User: The target is a P-loop containing nucleoside triphosphate hydrolase protein from Basidiomycota.

Target sequence: MVGLPRRIPPADSSPKGIPQNNSPPTLKNISRSLPSKRRIANVKKVLVVASGKGGVGKSTVSANIAMAIGRRPSMKVGLLDLDIFGPSVPKIMGLEGGLQPELTSENALIPIRNHGISCMSIGFLLPSTGTGETPVAWRGMMVMKAVQQLLFDVDWRAANQSQSDSDLDVLVIDMPPGTGDVALSLGQLVEVDGAVIVSTPQDIALIDVSRGVSMFQKVNIPILGTVLNMSNFVCPNCQTPHSIFGSASHFEILSKKVGVDVLGEIPLQLQICKSGDMGRPVVGTDDPFGKIAERCLKALGSL

Starting minibinder: GKIYYFPGFDPPLALLLQLLVREYISEGRSLQEVKDFVLAEIEEGSEEYRKVREVLERLWELIEAE

Modelled complex:
Amino acid sequence: MVGLPRRIPPADSSPKGIPQNNSPPTLKNISRSLPSKRRIANVKKVLVVASGKGGVGKSTVSANIAMAIGRRPSMKVGLLDLDIFGPSVPKIMGLEGGLQPELTSENALIPIRNHGISCMSIGFLLPSTGTGETPVAWRGMMVMKAVQQLLFDVDWRAANQSQSDSDLDVLVIDMPPGTGDVALSLGQLVEVDGAVIVSTPQDIALIDVSRGVSMFQKVNIPILGTVLNMSNFVCPNCQTPHSIFGSASHFEILSKKVGVDVLGEIPLQLQICKSGDMGRPVVGTDDPFGKIAERCLKALGSL
Amino acid sequence: GKIYYFPGFDPPLALLLQLLVREYISEGRSLQEVKDFVLAEIEEGSEEYRKVREVLERLWELIEAE
Repeated sequence: MVGLPRRIPPADSSPKGIPQNNSPPTLKNISRSLPSKRRIANVKKVLVVASGKGGVGKSTVSANIAMAIGRRPSMKVGLLDLDIFGPSVPKIMGLEGGLQPELTSENALIPIRNHGISCMSIGFLLPSTGTGETPVAWRGMMVMKAVQQLLFDVDWRAANQSQSDSDLDVLVIDMPPGTGDVALSLGQLVEVDGAVIVSTPQDIALIDVSRGVSMFQKVNIPILGTVLNMSNFVCPNCQTPHSIFGSASHFEILSKKVGVDVLGEIPLQLQICKSGDMGRPVVGTDDPFGKIAERCLKALGSL
Repeated sequence: GKIYYFPGFDPPLALLLQLLVREYISEGRSLQEVKDFVLAEIEEGSEEYRKVREVLERLWELIEAE
């Protein structure tokens, strides 16, 4: 009598191979793993930028990481805005004004370029006077179809004005805020090469980072690390700025517990505020986004 | 290709519907099949149902004529 496990592997159960418990699990290949994910066409590496909640400045961080990568020689970069219900990439990238995207002969969306990178957002269809307006409510299946179209029906080669018809080196995806159905669906649908989690230095933000880490781990997306954004600063024209927390000790403790590095910190600065509001990215000699971008590229294997 | 807009109709939804129509046409599928997919969750007889159906039919006509 063979005391085989109750689970009977199909053709792989042989009498000789019964004990392999100390090996990495062959049985995981039989378990209920997710279906094969798709790669995004014409893109070498996919980097997602996420947060556990809204209001942490994630879209500004996403755009500035993308632009910092794009400033490097010979790097072709895209920025995809997946926040279907509140797209912010058009404002941040200075592409408001009712721009009309075009389609290729193969009916793929053509990205719109600015600041050295190629951009796509459903927000390019919204009227400029409607900045911040809530889109008409979408049905659940139509929301998921829209996510699929924005992920797979963009021709990232078509907007490359350098006349190199080569793939993007990196596509930066600005995720919707939170860890809701869109974020989970992306992790199940597309092969993602790395994730960055944006947070602010608040006690609640540490909880949100943990949620983001858990979600990406469930869908087997490598977490490159966290970015600490100082989203509580106040523009000098308005009031004296206040920082609720500046202590790095909580983030270093969280980093150790969940095994993710802090990639960098974005200080409270007037230049960041002015650049985003005027549709211009941050530019400066002490560029935290350049350092974060370099670390992301090294972790992606793109340097 | 062109992107079509319809006055009084949500532009993101119009973009989604026409990309879907182009996909169905390219696959050799029918107008009724795309209507069955899109309209399945909309209450028949509602104003939304009527508007979406009319936009789908008009998109099919426009895209076929390209």

Expert: All structures and effects of sequence changes here are computed predictions, not measurements.

User: Binder loop residue Glu41 rests against target Met141. Characterise the binding outcome of Glu41→Asp.

Expert: Predicted binding is unchanged, so the starting design remains the template, the best so far. Asp41 only grazes target Val136, suggesting that the Met141 contact matters little here.

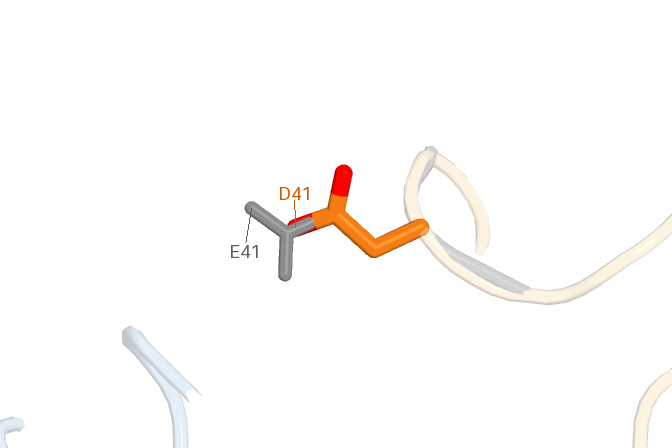
Glu41→Asp, with the old side chain (gray) overlaid on the new (orange); target residues, blue elsewhere, are too distant to appear. Only one of the repeated predictions is pictured each time, with dashes for its possible hydrogen bonds; the description keeps to bonds found in a majority of the models.

User: Binder loop residue Ile3 lies against target Leu103. Is Ile3→Glu good or bad for binding?

Expert: Bad, by prediction, so Ile3 stays. The design cannot be placed reliably on the target. A charged group probably suits this hydrophobic contact poorly.

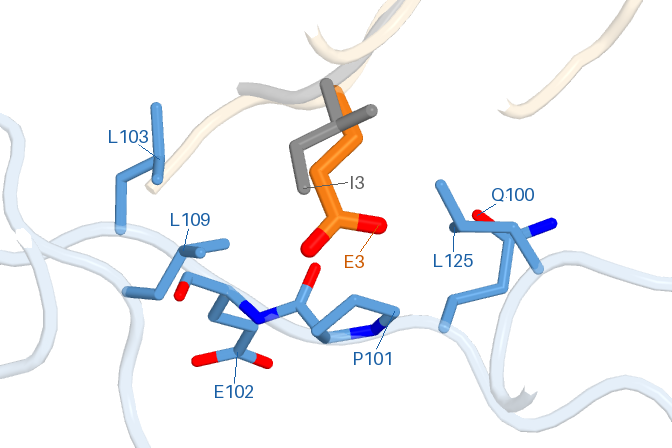
Ile3→Glu overlaid on the earlier pose, near target Leu103, Leu109 and Leu125.

User: Binder loop residue Asp10 brushes target Pro135, Val136 and Trp138. Is binding lower or higher after Asp10→Ile?

Expert: Predicted binding is lower, and Asp10 stays. No reliable pose emerges, and such light contacts do not explain the loss.

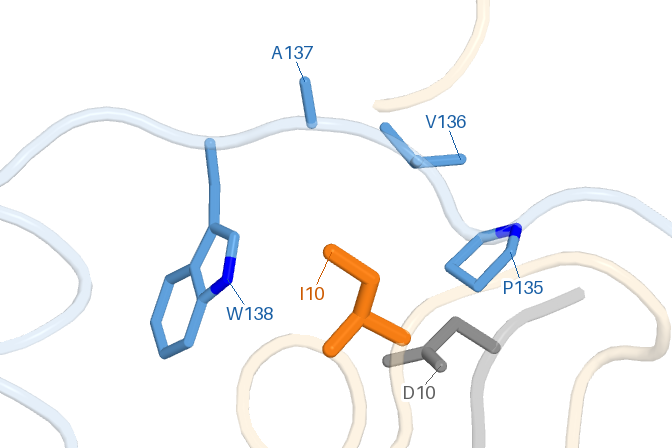
Asp10→Ile beside target Pro135, Val136 and Trp138.

User: Glu48, in binder helix 3, forms a salt bridge with target Arg139. How does Glu48→Asp fare?

Expert: Modelled binding is unchanged, and the template stands. Asp48 meets target Val136 instead, so the salt bridge appears dispensable.

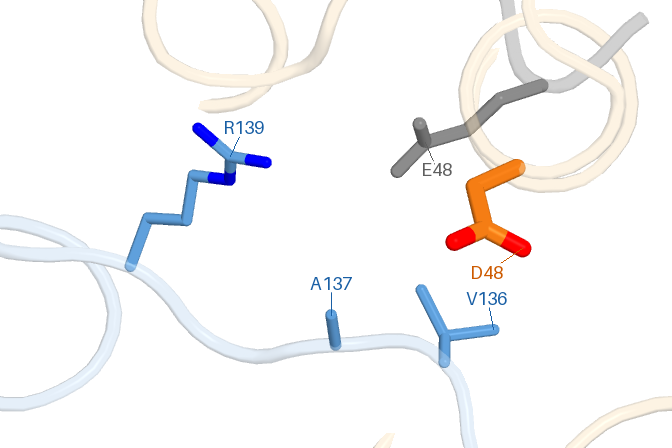
Glu48→Asp with target Val136, Ala137 and Arg139.

User: Binder loop residue Tyr5 skims target Gln100 and Pro101, while Pro11 in helix 1 skims target Leu125. Are Tyr5→Ser and Pro11→Met together good or bad?

Expert: Neither, in the prediction, and the pair is not kept. Ser5 has no stable contact, while Met11 settles against Leu125. Both could be neutral, or they could cancel.

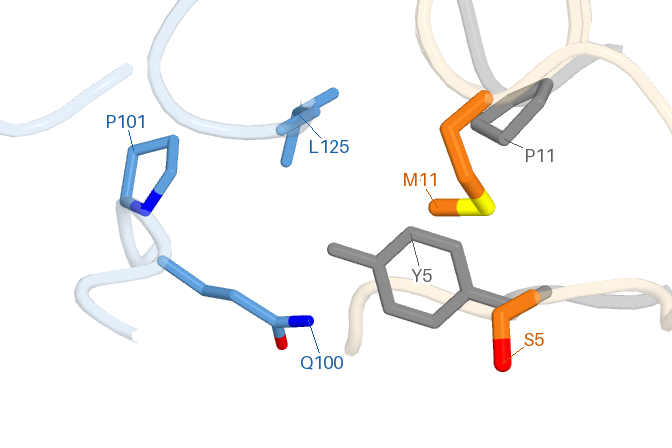
Tyr5→Ser and Pro11→Met with target Gln100, Pro101 and Leu125.

User: Leu20, in binder helix 1, contacts target Lys145. Is binding lower or higher after Leu20→Ile?

Expert: Higher, as computed, and this becomes the template. Ile20 touches target Met142 as well as Lys145, perhaps because branching nearer the backbone fits this surface better. Binder Glu23 also gains a hydrogen bond to target Gln149, and binder Glu48 meets target Pro135.

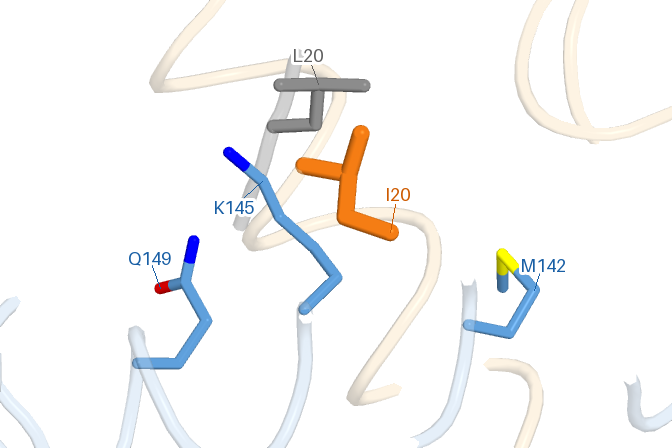
Leu20→Ile with target Met142, Lys145 and Gln149.

User: Val38, in binder helix 2, touches target Met142, and binder Glu48 touches target Pro135. Characterise Val38→Ala with Glu48→Ala.

Expert: Predicted binding is greatly improved, and both enter the template. Ala38 lightly touches target Trp138 and Met142, and Ala48 skims target Thr134 to Val136. The binder shifts, bringing its Asp10 against target Gly132 and Glu133, with a hydrogen bond to the latter's backbone. Smaller side chains may allow better seating, though neither change can be credited alone.

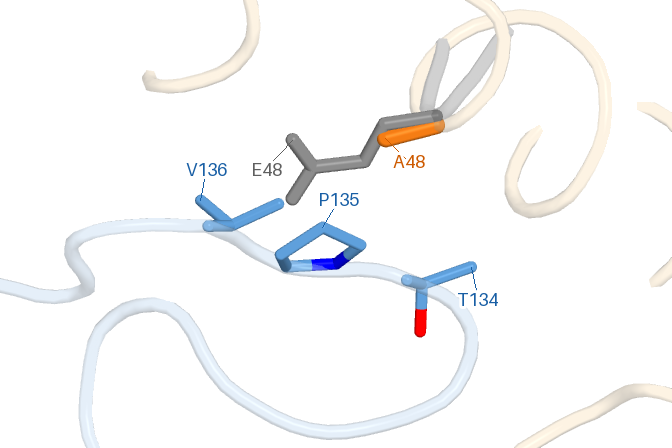
Glu48→Ala, with the old binder overlaid on the new pose, near target Thr134, Pro135 and Val136.

User: Leu16, in binder helix 1, sits among target Leu125, Leu126, Met142 and Ala146. Good or bad for binding: Leu16→Trp?

Expert: Very bad, by prediction, so Leu16 stays. Tryptophan trades target Leu126 for Trp138 and hydrogen-bonds to Gln149. Binder Asp10 loses backbone hydrogen bonds to the target, and binder Glu23 nears the similarly charged target Asp153. The large ring probably disturbs the surrounding fit.

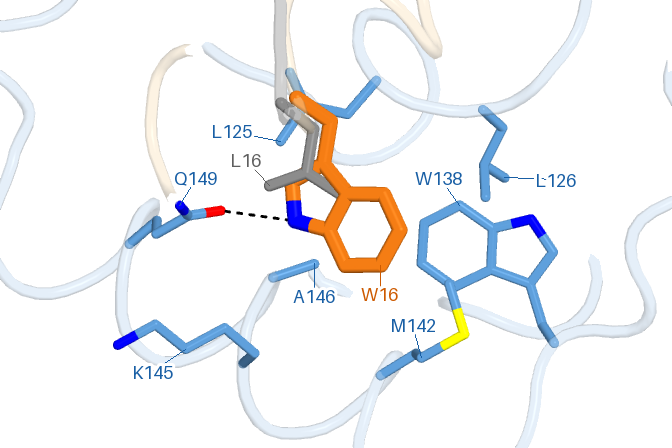
Leu16→Trp among target Leu125, Trp138, Met142 and Gln149.

User: Binder Tyr5 skims target Gln100 and Pro101, and Leu15 in helix 1 contacts target Pro101, Leu109 and Leu125. Is binding lower or higher after Tyr5→Ser with Leu15→Met?

Expert: Lower, as modelled, and neither is kept. Ser5 makes no lasting contact, and Met15 touches only target Gln100 and Leu125. Binder Asp10 also loses contacts. Poorer hydrophobic packing at position 15 is plausible, but neither change is tested alone.

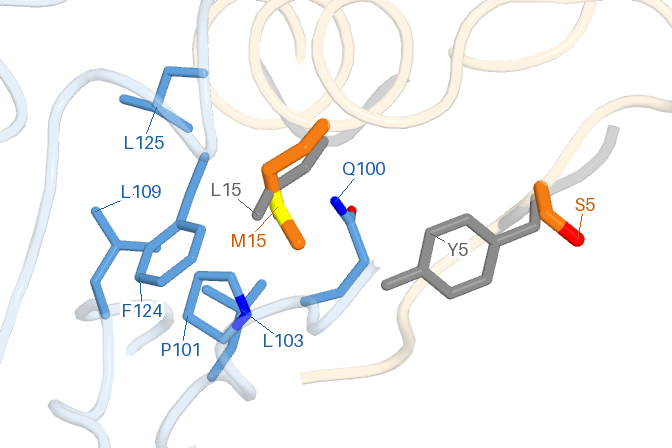
Tyr5→Ser and Leu15→Met with target Gln100, Pro101, Leu109 and Leu125.

User: Binder Pro11 touches target Gln100, and binder Glu41 now hydrogen-bonds to the target backbone from Arg139 to Met141. What follows from Pro11→Tyr with Glu41→Ile?

Expert: Predicted binding is severely impaired, so the template stands. Tyr11 still touches Gln100, while Ile41 meets target Ala137 and Trp138. Isoleucine's side chain cannot accept hydrogen bonds, which may contribute, although the tyrosine could also be responsible.

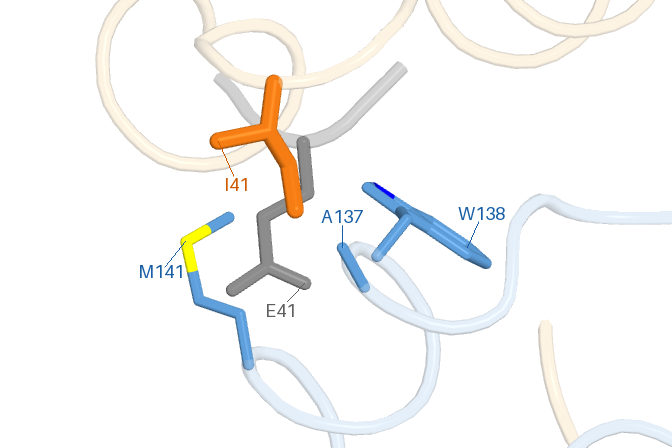
Glu41→Ile, with the old binder overlaid on the new pose, near target Ala137, Trp138 and Met141.

User: Binder Ala38 grazes target Trp138 and Met142. Is Ala38→Tyr good or bad?

Expert: Bad for computed binding, and Ala38 stays. Tyr38 reaches target Met141, Met142 and Lys145, but the pose shifts and binder Phe9 and Asp10 lose contacts. Bulk here may prevent the favored seating.

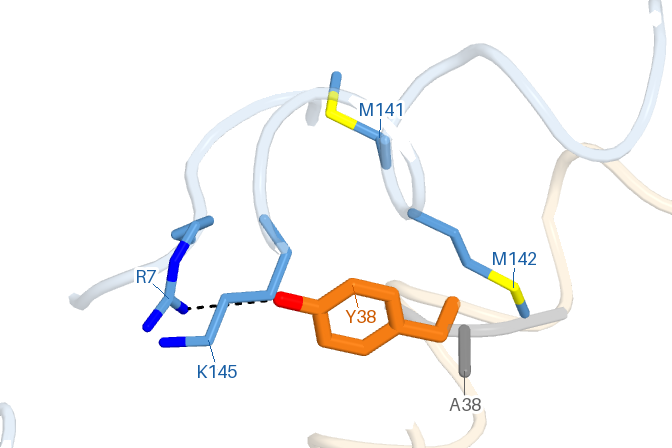
Ala38→Tyr, with the old binder overlaid on the new pose, near target Met141, Met142 and Lys145.

User: Gly1, at the binder's tip, shares a backbone hydrogen bond with target Thr104. Is binding lower or higher after Gly1→Ser?

Expert: It is expected to be lower, so Gly1 stays. Ser1 adds hydrogen bonds to target Leu103, Ser105 and Asn107, while binder Pro11 loses target Gln100. These contacts do not readily explain the decline.

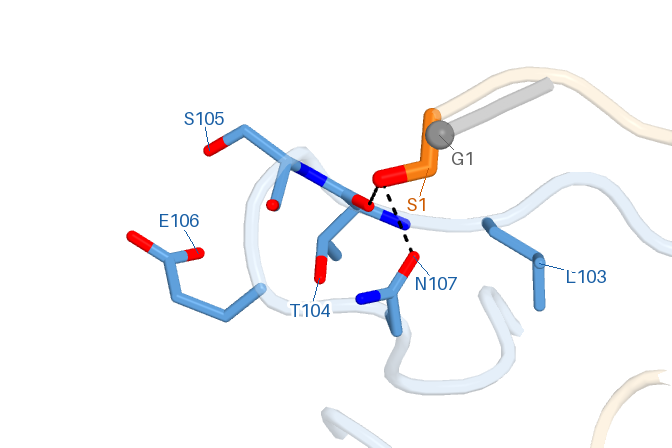
Gly1→Ser beside target Leu103, Thr104, Ser105 and Asn107.

User: Returning to binder Ala38 and its light contact with target Trp138 and Met142, characterise Ala38→Phe.

Expert: Modelled binding is greatly impaired, and the change is dropped. Phe38 lies against Met142, while binder Asp10 leaves target Gly132 and Glu133 for Ser128. Both aromatic replacements fare poorly, suggesting that position 38 needs to be small.

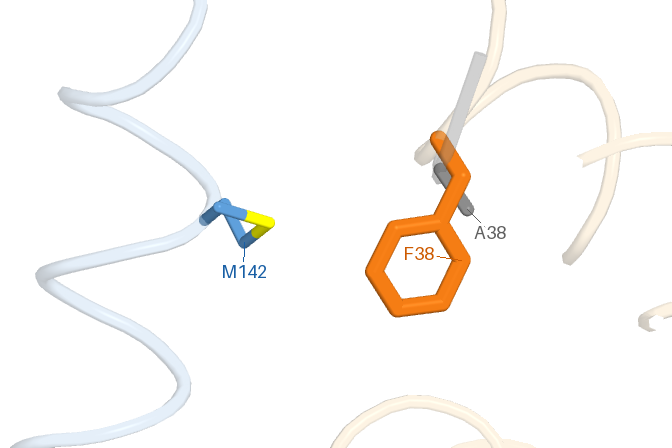
Ala38→Phe beside target Met142.

User: Binder Asp10 contacts target Pro127 and Gly132 and hydrogen-bonds to Glu133 and Thr134. Good or bad: Asp10→Glu?

Expert: Very bad for predicted binding, so Asp10 remains. Glu10 merely brushes Pro127 and Gly132, and binder Pro12 and Leu16 lose hydrophobic contacts. Given the isoleucine result too, this loop seems to favor a side chain both short and polar.

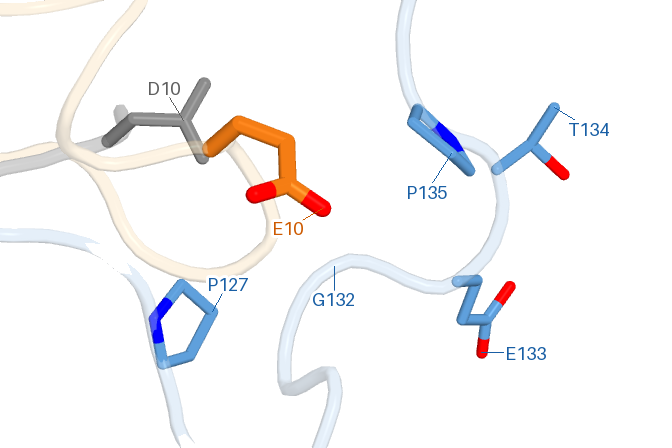
Asp10→Glu with target Pro127, Gly132, Glu133 and Thr134.

User: Leu13, in binder helix 1, rests on target Pro127 and Trp138. Is binding lower or higher after Leu13→Ser?

Expert: Higher, by prediction, making this the template. Ser13 both touches and hydrogen-bonds to Trp138. Binder Phe9, Pro12 and Leu17 gain contacts with target Val136, Pro127 and Trp138, respectively, so the smaller residue may let its neighbors approach. Binder Asp10 loses its target Gly132 contact and Glu133 hydrogen bond, which suggests that neither is essential.

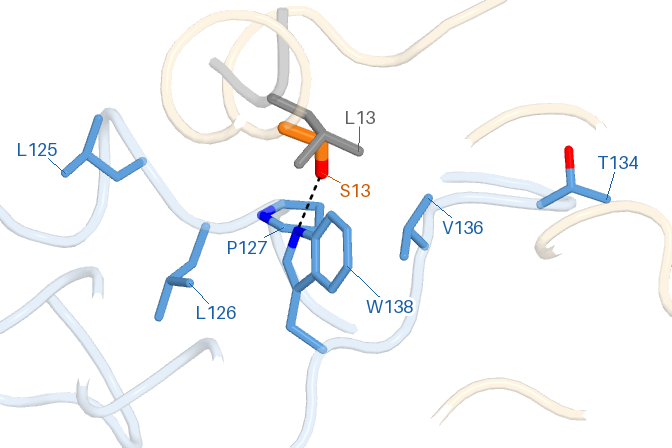
Leu13→Ser with target Pro127, Val136 and Trp138.

User: Ala40, in binder helix 2, has no consistent target contact. Characterise Ala40→Ser.

Expert: Computed binding is essentially unchanged, and Ala40 stays. Ser40 only brushes target Met141, probably too peripheral a contact to matter.

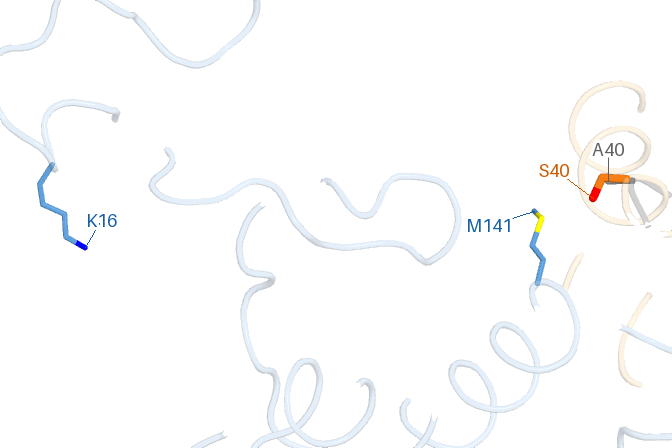
Ala40→Ser with target Lys16 and Met141.

User: Which design is best overall?

Expert: The one carrying Leu13→Ser, Leu20→Ile, Val38→Ala and Glu48→Ala. It is predicted to bind far better than the start, with a confidently modelled interface.

Its sequence: GKIYYFPGFDPPSALLLQLIVREYISEGRSLQEVKDFALAEIEEGSEAYRKVREVLERLWELIEAE

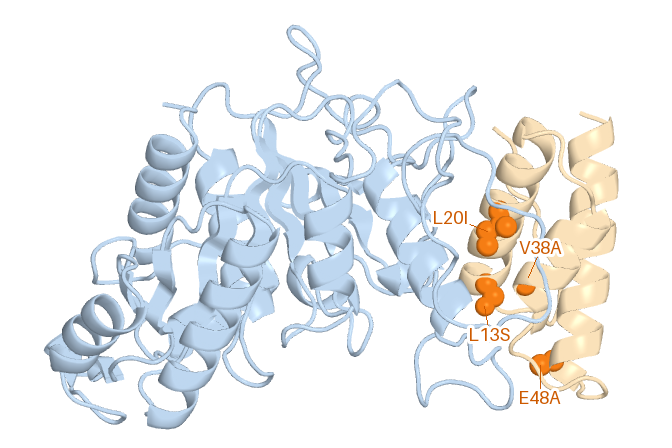
The final complex, with the target pale blue, the binder pale orange and side chains that differ from the start as orange spheres.

User: What does this target want from a binder?

Expert: The predictions favor a hydrophobic face on binder helix 1. Pro12, Leu15, Leu16 and Leu19 gather around target Leu125, while binder Ile20 meets target Met142 and Lys145. Beside target Trp138, a small hydrogen-bonding serine at position 13 is preferred to leucine. Binder Glu23 adds polar contacts with target Lys145 and Gln149.

Around that helix, the favored binder keeps Gly1, hydrophobic Ile3 and short, polar Asp10, with Phe37 and Glu41 against target Met141. Alanines at 38 and 48 are favored as a pair.

The predictions argue against aromatic bulk at binder positions 16 and 38, glutamate at 3, serine at 1, and a longer or hydrophobic residue at 10. Extra contacts at one position are no sure gain when the rest of the interface loses its fit.